# Mutating an antibody against a DUF4296 protein

The target is a DUF4296 domain-containing protein from Siphonobacter: MKTRLLLLLLVFGSACSNGPAPPDNLISRENMVQILTDVHLAEQRVSGLRMNTQDSSLIVFESFENKILKKYGADTGAYRVSYTYYMAHPDQFKEIYQGVIDTLTARDERARKQQHTGPDSTSRKPQ

The starting antibody Fv, numbered sequentially along each chain, is: VH: QVQLVQSGAEVKKPGSSVKVSCKASGGSFIDSIISWVRQAPGQGLEYLGEVIPLLGVANYNKKFKGRVTITADKSTSTAYMELSSLRSEDTAVYYCARMTLYYSDYDYDGYYWGQGTMVTVSS VL: DVVMTQSPLSLPVTLGQPASISCRSSQSLLNSNGNTNLNWFQQRPGQSPRRLIYKVSNRDSGVPDRFSGSGSGTDFTLKISRVEAEDVGVYYCMQDLQLPLTFGQGTKLEIK

In silico complex, binder last:
Amino acid sequence: MKTRLLLLLLVFGSACSNGPAPPDNLISRENMVQILTDVHLAEQRVSGLRMNTQDSSLIVFESFENKILKKYGADTGAYRVSYTYYMAHPDQFKEIYQGVIDTLTARDERARKQQHTGPDSTSRKPQ
Amino acid sequence: QVQLVQSGAEVKKPGSSVKVSCKASGGSFIDSIISWVRQAPGQGLEYLGEVIPLLGVANYNKKFKGRVTITADKSTSTAYMELSSLRSEDTAVYYCARMTLYYSDYDYDGYYWGQGTMVTVSS
Amino acid sequence: DVVMTQSPLSLPVTLGQPASISCRSSQSLLNSNGNTNLNWFQQRPGQSPRRLIYKVSNRDSGVPDRFSGSGSGTDFTLKISRVEAEDVGVYYCMQDLQLPLTFGQGTKLEIK
């Protein structure tokens, strides 16, 4: 009952507003790039662990996510609100996502250099 | 810096039990896999089992058929391995080893070992 | 259980010369995420084991670059490009794809 009334008010209220404002606790785009990069790497780490159940994998991933957020001075609430905000702003989300790809690409190039000792390390300008 | 300090050497009679402790410091104990590995004199390494404090889950090598119990005490950051119904072939150095679950560029796949605990089983 | 087979079991080497240790698993160590779960450990005389290599070819922190790992599927190699006196000890491969964790028999590296 209460929830349905709030949804109806929000829909009609949106028609009267000057447009959406960013939330007070919005995580910066730069930090969102770093957080999402670390989240992706954490997902890969969990898939490399010998977890016997999806429930075990989820508990471990949630522990990693909390540590990642703490590293950047954010909490789960700020992260969820910020993710929702950027998802609703496609141009900003595209830039964040490209930043994640660029960061992961640079990490892969570093890993290849560590496996090679040859002179081919000169091709390093991806940006 | 991760350190694992194990309890001291033990001499036991066949048929008895031994409980070895492994105290962790310098990292997050709850975000660990604490494994137990033994090495008989002049022999290779043999896995006994592990505990994952975050999950409250232990896994065991079936070879030991329920003679091994592995536990963790989060309040003291200490893991325990108890081996029951001891036999002379259980004479070995018992190691604990820690792998962090925590994601980090530096500790992502680190393996840290305790100093080992000699357990001698003799009549 | 995954059987890990090392060769040679004894490896006398002259200082400054290369050394190579083989490890074969009874089944593929490829994980569903594309990583290969093969590790190398060093145990110096009287010491606890120390990990050198994880995921076939990644050196652990503080491991000299004269140590390298290679291989895929079921066949793996640890190489030391130039053996130093401190490299004396026993080397073990280990798989951590499946429980129980299993080790190779060990390769004892000695200076001639």

Every structure and binding outcome here comes from prediction, and none is measured.

## The third loops and the heavy chain's second loop

Heavy L101 rests against target L49 and F64 and hydrogen-bonds through its backbone to target R45, while light L99 touches target R50. What do L to E at heavy position 101 and L to D at light position 99 do to affinity?

They are predicted to reduce it, so the starting design remains the reference, the best design so far. No reliable pose emerges. Both mutations put a charge where a hydrocarbon made contact, which may cost nonpolar packing.

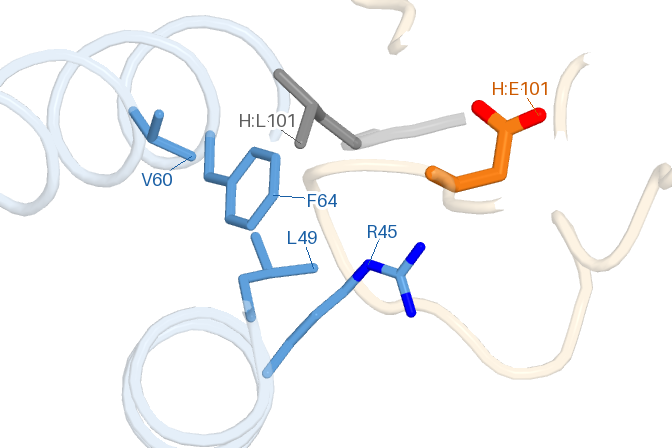
L to E at heavy 101 is laid onto the earlier pose, with the old side chain gray, the new one orange, and target R45, L49, V60 and F64 blue. Dashes in these pictures mark polar contacts in a single prediction; the text goes by what most predictions agree on, which may be fewer bonds.

Heavy Y108 and Y111 have no stable contact with the target. How does binding respond to Y to R at heavy position 108 and Y to P at heavy position 111?

Predicted binding is about unchanged, and the reference stays. Heavy R108 hydrogen-bonds to target Q114, heavy P111 finds no steady partner, and heavy Y103 now meets target F64. The new bond may do little more than replace one to water.

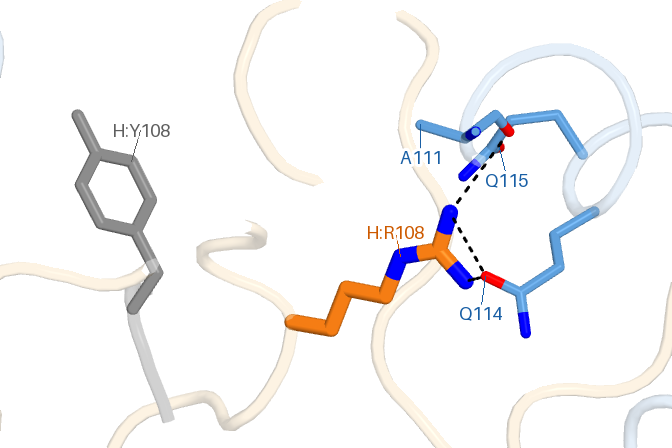
Y to R at heavy 108 appears in the new pose near target A111, Q114 and Q115.

Heavy L54 lies on target I59, V60 and S63, while heavy Y108 is unengaged. With L to H at heavy position 54 and Y to T at heavy position 108, should the antibody keep, gain or lose binding?

It is expected to lose binding, and both mutations are dropped. The pose is too uncertain to read, but histidine may be too polar for this largely hydrophobic patch of helix.

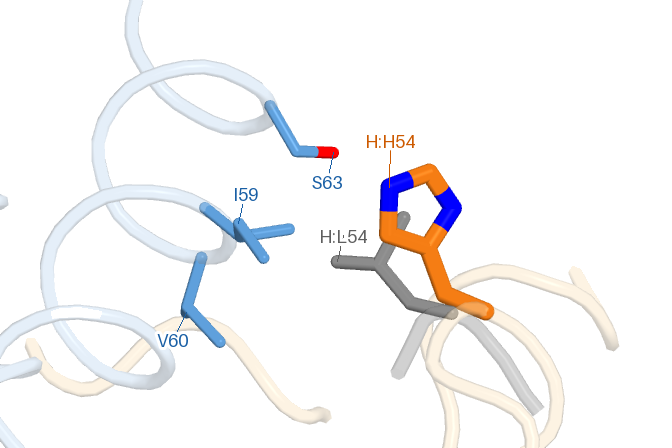
L to H at heavy 54 is laid onto the earlier pose beside target I59, V60 and S63.

Heavy L101 contacts target R45, L49 and F64, and heavy Y102 leans on target K67. What happens to affinity with L to G at heavy position 101 and Y to F at heavy position 102?

Computed affinity falls, and the reference holds. There is no dependable pose. Glycine removes a packing side chain and may loosen the loop, though the missing tyrosine hydroxyl could also matter.

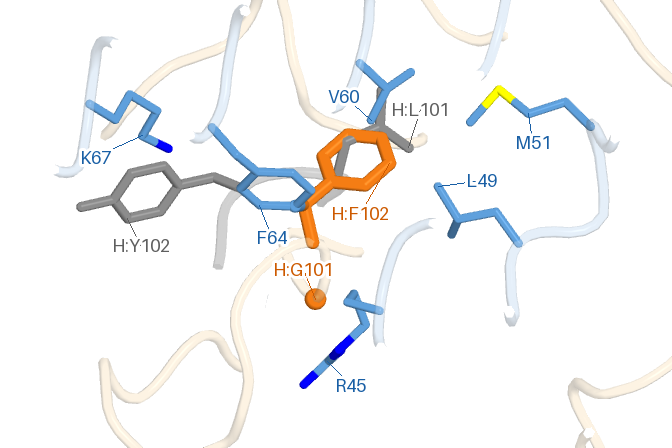
L to G at heavy 101 and Y to F at heavy 102 appear with target R45, L49, F64 and K67.

## Polar contacts and the rim

Heavy D31 hydrogen-bonds to target S63 and forms a salt bridge with target K67, while heavy D105 pairs with target R107. What is the binding outcome of D to E at heavy position 31 and D to Y at heavy position 105?

Modelled binding is much the same, and neither mutation is kept. Heavy E31 retains both partners. Heavy Y105 exchanges the salt bridge for packing against target L41, R107 and A111, plausibly an even trade.

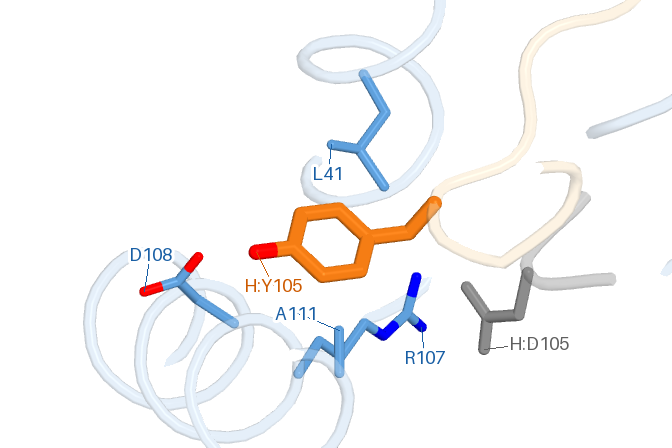
D to Y at heavy 105 appears in the new pose with target L41, R107, D108 and A111.

Heavy V57 has no steady partner, and light N31 only grazes target S47 and G48. Is binding kept, gained or lost with V to S at heavy position 57 and N to D at light position 31?

A gain is predicted, and this variant becomes the reference. The pose shifts and light N33 stops packing against target S47. Neither new residue holds a steady contact, so the contacts leave the gain unexplained.

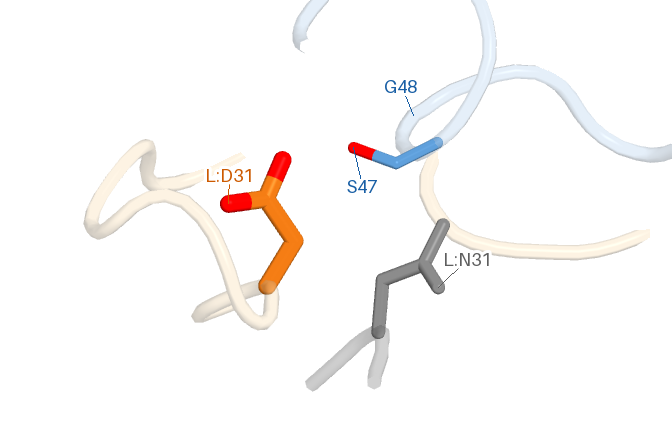
N to D at light 31 is shown near target S47 and G48.

## The middle of the heavy chain's third loop

Heavy S57 is unengaged, while heavy L101 touches target L49, V60 and F64 and bonds to target R45. What do S to V at heavy position 57 and L to Y at heavy position 101 do to affinity?

They raise predicted affinity, and both enter the reference. Heavy Y101 keeps target L49 and F64 but gives up the other two partners. In the shifted pose, heavy Y103 gains hydrogen bonds to target K71 and the backbone of target A42, and heavy S104 takes over its contact with target L41. This reseating may account for the gain, although neither mutation is tested alone.

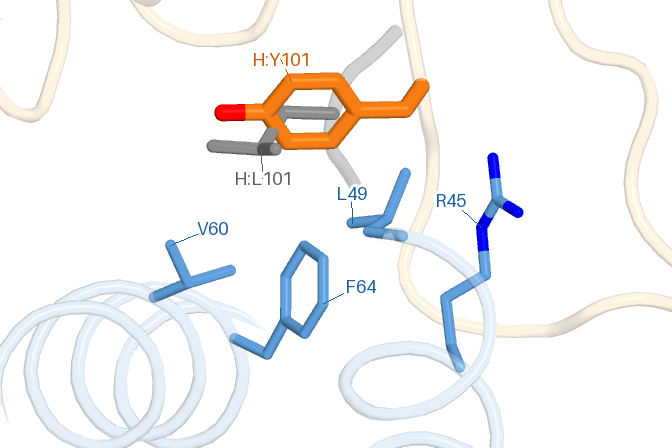
L to Y at heavy 101 is shown with target R45, L49, V60 and F64.

The backbone of heavy Y102 now bonds to target R45, and heavy Y108 brushes target K125. How does binding fare with Y to F at heavy position 102 and Y to W at heavy position 108?

Predicted binding is severely impaired, and the reference stands. Heavy F102 lies against target K67, and heavy W108 moves onto target A42, R45 and F64. Heavy Y103 loses its bond to target A42, and heavy D105 loses a salt bridge to target R45. The bulky tryptophan may displace its neighbours from better positions.

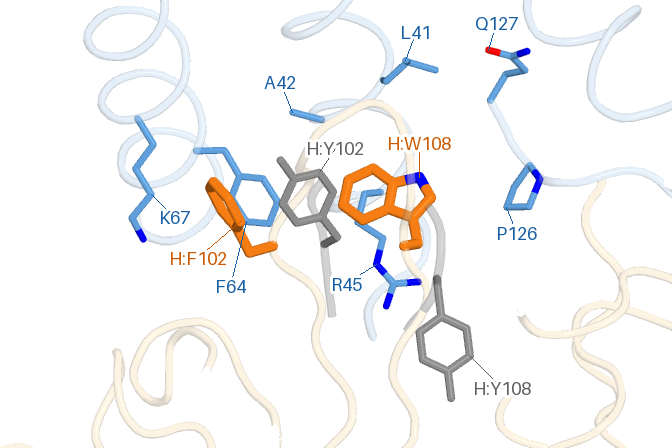
Y to F at heavy 102 and Y to W at heavy 108 appear with target A42, R45, F64 and K67.

Heavy Y103 nestles among target D38, A42, F64 and I68, hydrogen-bonding to target D38, A42 and K71. Light Y54, in the framework, has no stable target contact. Would Y to R at heavy position 103 and Y to H at light position 54 keep, gain or lose binding?

A large loss is expected, and neither is retained. No trustworthy pose results, but a flexible, charged arginine is probably a poor substitute for a ring on this mostly nonpolar surface.

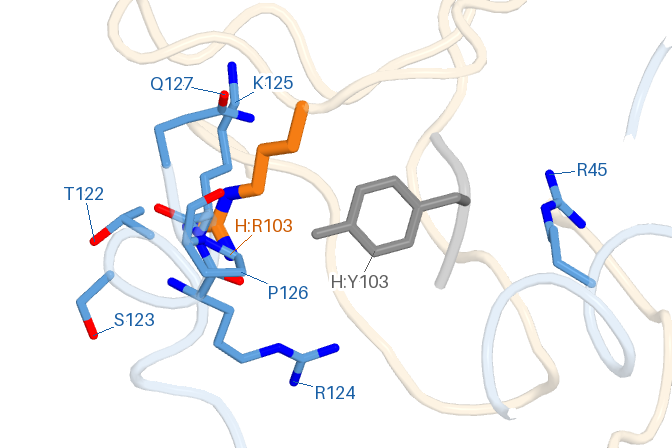
Y to R at heavy 103 is laid onto the earlier pose, with target R45 and T122 through Q127 drawn.

## The light chain's second loop

Light N58 skims target Q115, while light R59 touches target P119 and bonds through its backbone to target S121. How is affinity affected by N to S at light position 58 and R to S at light position 59?

Computed affinity stays about level, so the reference is unchanged. Light S58 has no steady contact, and light S59 only just reaches target P119. These contacts near the target's end seem to contribute little.

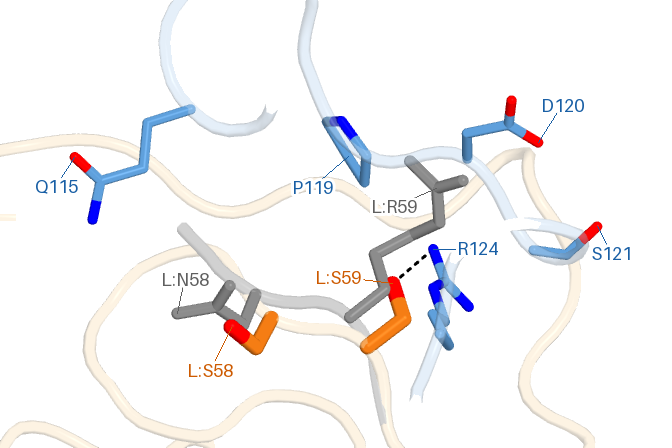
N to S at light 58 and R to S at light 59 appear near target Q115, P119 and S121.

## Heavy loops against the target's helices

Heavy Y101 sits on target L49 and F64, and heavy Y108 brushes target K125. What is the effect on binding of Y to L at heavy position 101 and Y to S at heavy position 108?

Predicted binding improves, and both join the reference. The pose shifts, and heavy L101 reaches target V60 as well as L49 and F64. Heavy T100 bonds to target R45 and heavy D105 pairs with target R107, though heavy Y103 loses its bonds to target A42 and K71.

Heavy S108 makes no steady contact, but its small size may let the loop settle. Since swaps in both directions at heavy 101 accompany predicted gains, these rounds cannot rank leucine against tyrosine.

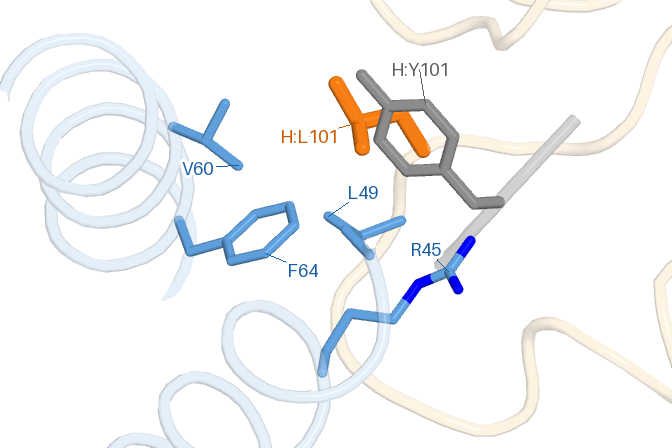
Y to L at heavy 101 is shown with target R45, L49, V60 and F64.

Heavy L55 covers target S56, I59 and V60, and heavy M99 grazes target R45. Should L to D at heavy position 55 and M to G at heavy position 99 keep, gain or lose binding?

The variant is expected to lose a great deal and is set aside. In an altered pose, heavy D55 hydrogen-bonds to target S56 and still touches target I59, but leaves target V60. Heavy G99 has no steady contact. A charge beside hydrophobic residues is probably costly, and glycine may weaken the third loop's base.

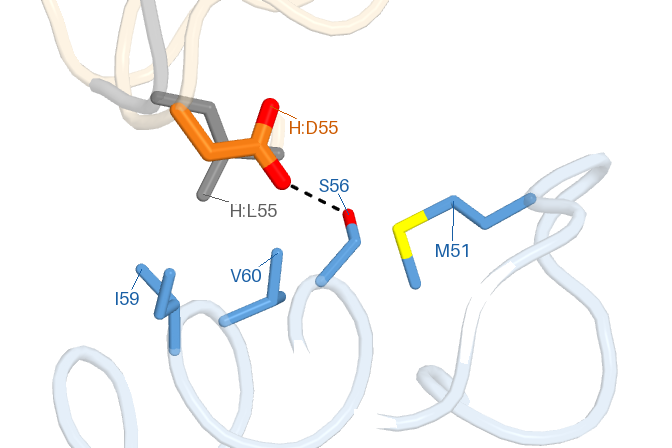
L to D at heavy 55 is shown with target M51, S56, I59 and V60.

Heavy Y103 bonds to target D38 and fits against target A42, F64 and I68, while light S57 skims target Q115. What do Y to A at heavy position 103 and S to G at light position 57 do to affinity?

They sharply reduce modelled affinity, and the reference stays. Light G57 still skims target Q115, but heavy A103 only grazes target R45 and F64. The pose moves and heavy L101 loses target F64, suggesting that the ring helps anchor the loop.

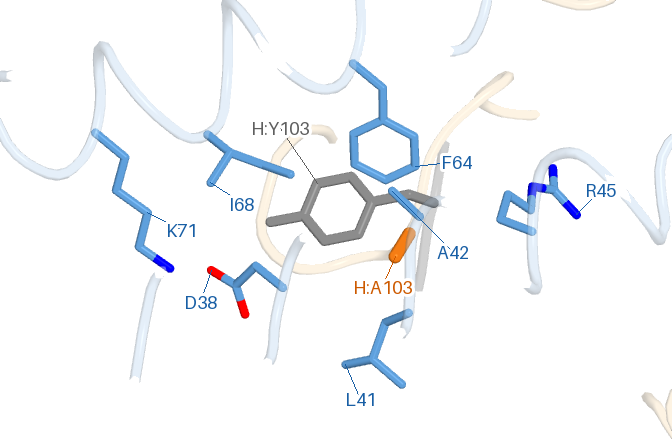
Y to A at heavy 103 is shown with target D38, A42, R45, F64 and I68.

Heavy M99 lightly contacts target R45, and heavy Y103 occupies its site among target D38, A42, F64 and I68. How does binding respond to M to W at heavy position 99 and Y to D at heavy position 103?

Predicted binding is greatly impaired, and neither is carried forward. In a shifted pose, heavy W99 reaches target R50, while heavy D103 holds no steady contact. Aspartate lacks the ring's packing surface and may be repelled by target D38.

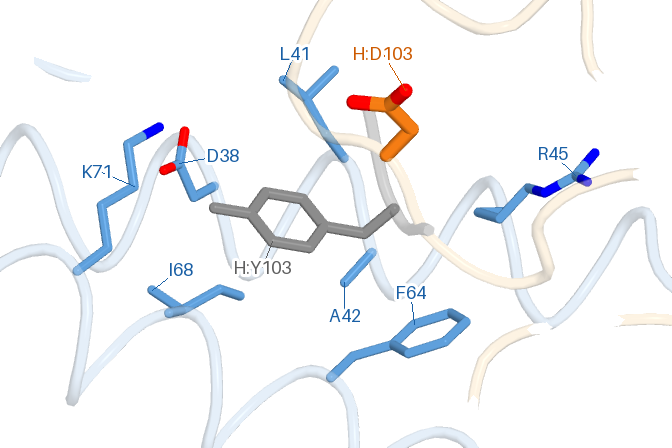
Y to D at heavy 103 is shown with target D38, A42, F64 and I68.

## What the target wants

The best design overall comes from round eleven: VH: QVQLVQSGAEVKKPGSSVKVSCKASGGSFIDSIISWVRQAPGQGLEYLGEVIPLLGVANYNKKFKGRVTITADKSTSTAYMELSSLRSEDTAVYYCARMTLYYSDYDSDGYYWGQGTMVTVSS VL: DVVMTQSPLSLPVTLGQPASISCRSSQSLLDSNGNTNLNWFQQRPGQSPRRLIYKVSNRDSGVPDRFSGSGSGTDFTLKISRVEAEDVGVYYCMQDLQLPLTFGQGTKLEIK

It is predicted to bind far better than the start, with moderate confidence in the modelled interface. Only N to D at light position 31 and Y to S at heavy position 108 remain, because heavy 57 and 101 have reverted. Neither new residue steadily contacts the target, so any benefit is probably indirect.

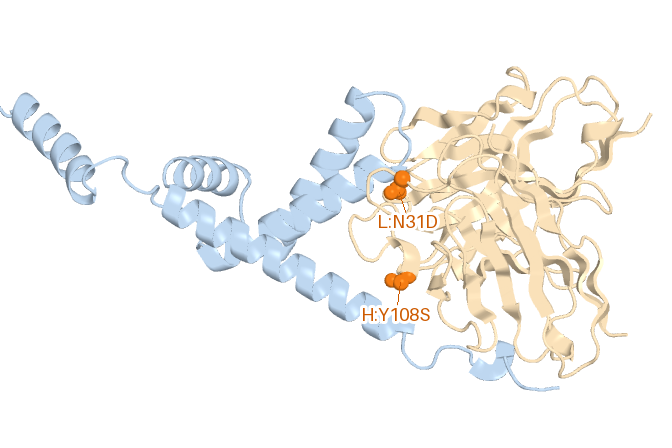
The final complex shows the target in pale blue and the antibody in pale orange, with side chains that differ from the start as orange spheres.

The predictions favor an interface carried mainly by the heavy chain, though paired mutations make each preference an inference. They favor tyrosine at heavy 103, with a ring for target A42, F64 and I68 and a hydroxyl suited to target D38. Heavy 101 wants a sizeable hydrophobic side chain, leucine or tyrosine, against target L49 and F64. Leucines at heavy 54 and 55 suit target I59 and V60.

Around this core, the backbones of heavy T100 and Y102 bond to target R45, and heavy D31 and D105 pair with target K67 and R107. Those two acidic positions tolerate glutamate and tyrosine, respectively, when changed together.

The predictions disfavor charged or polar replacements for the heavy chain's contact leucines, glycine at heavy 99 or 101, and loss of the ring at heavy 103. Phenylalanine at heavy 102 is also best avoided, particularly alongside tryptophan at heavy 108.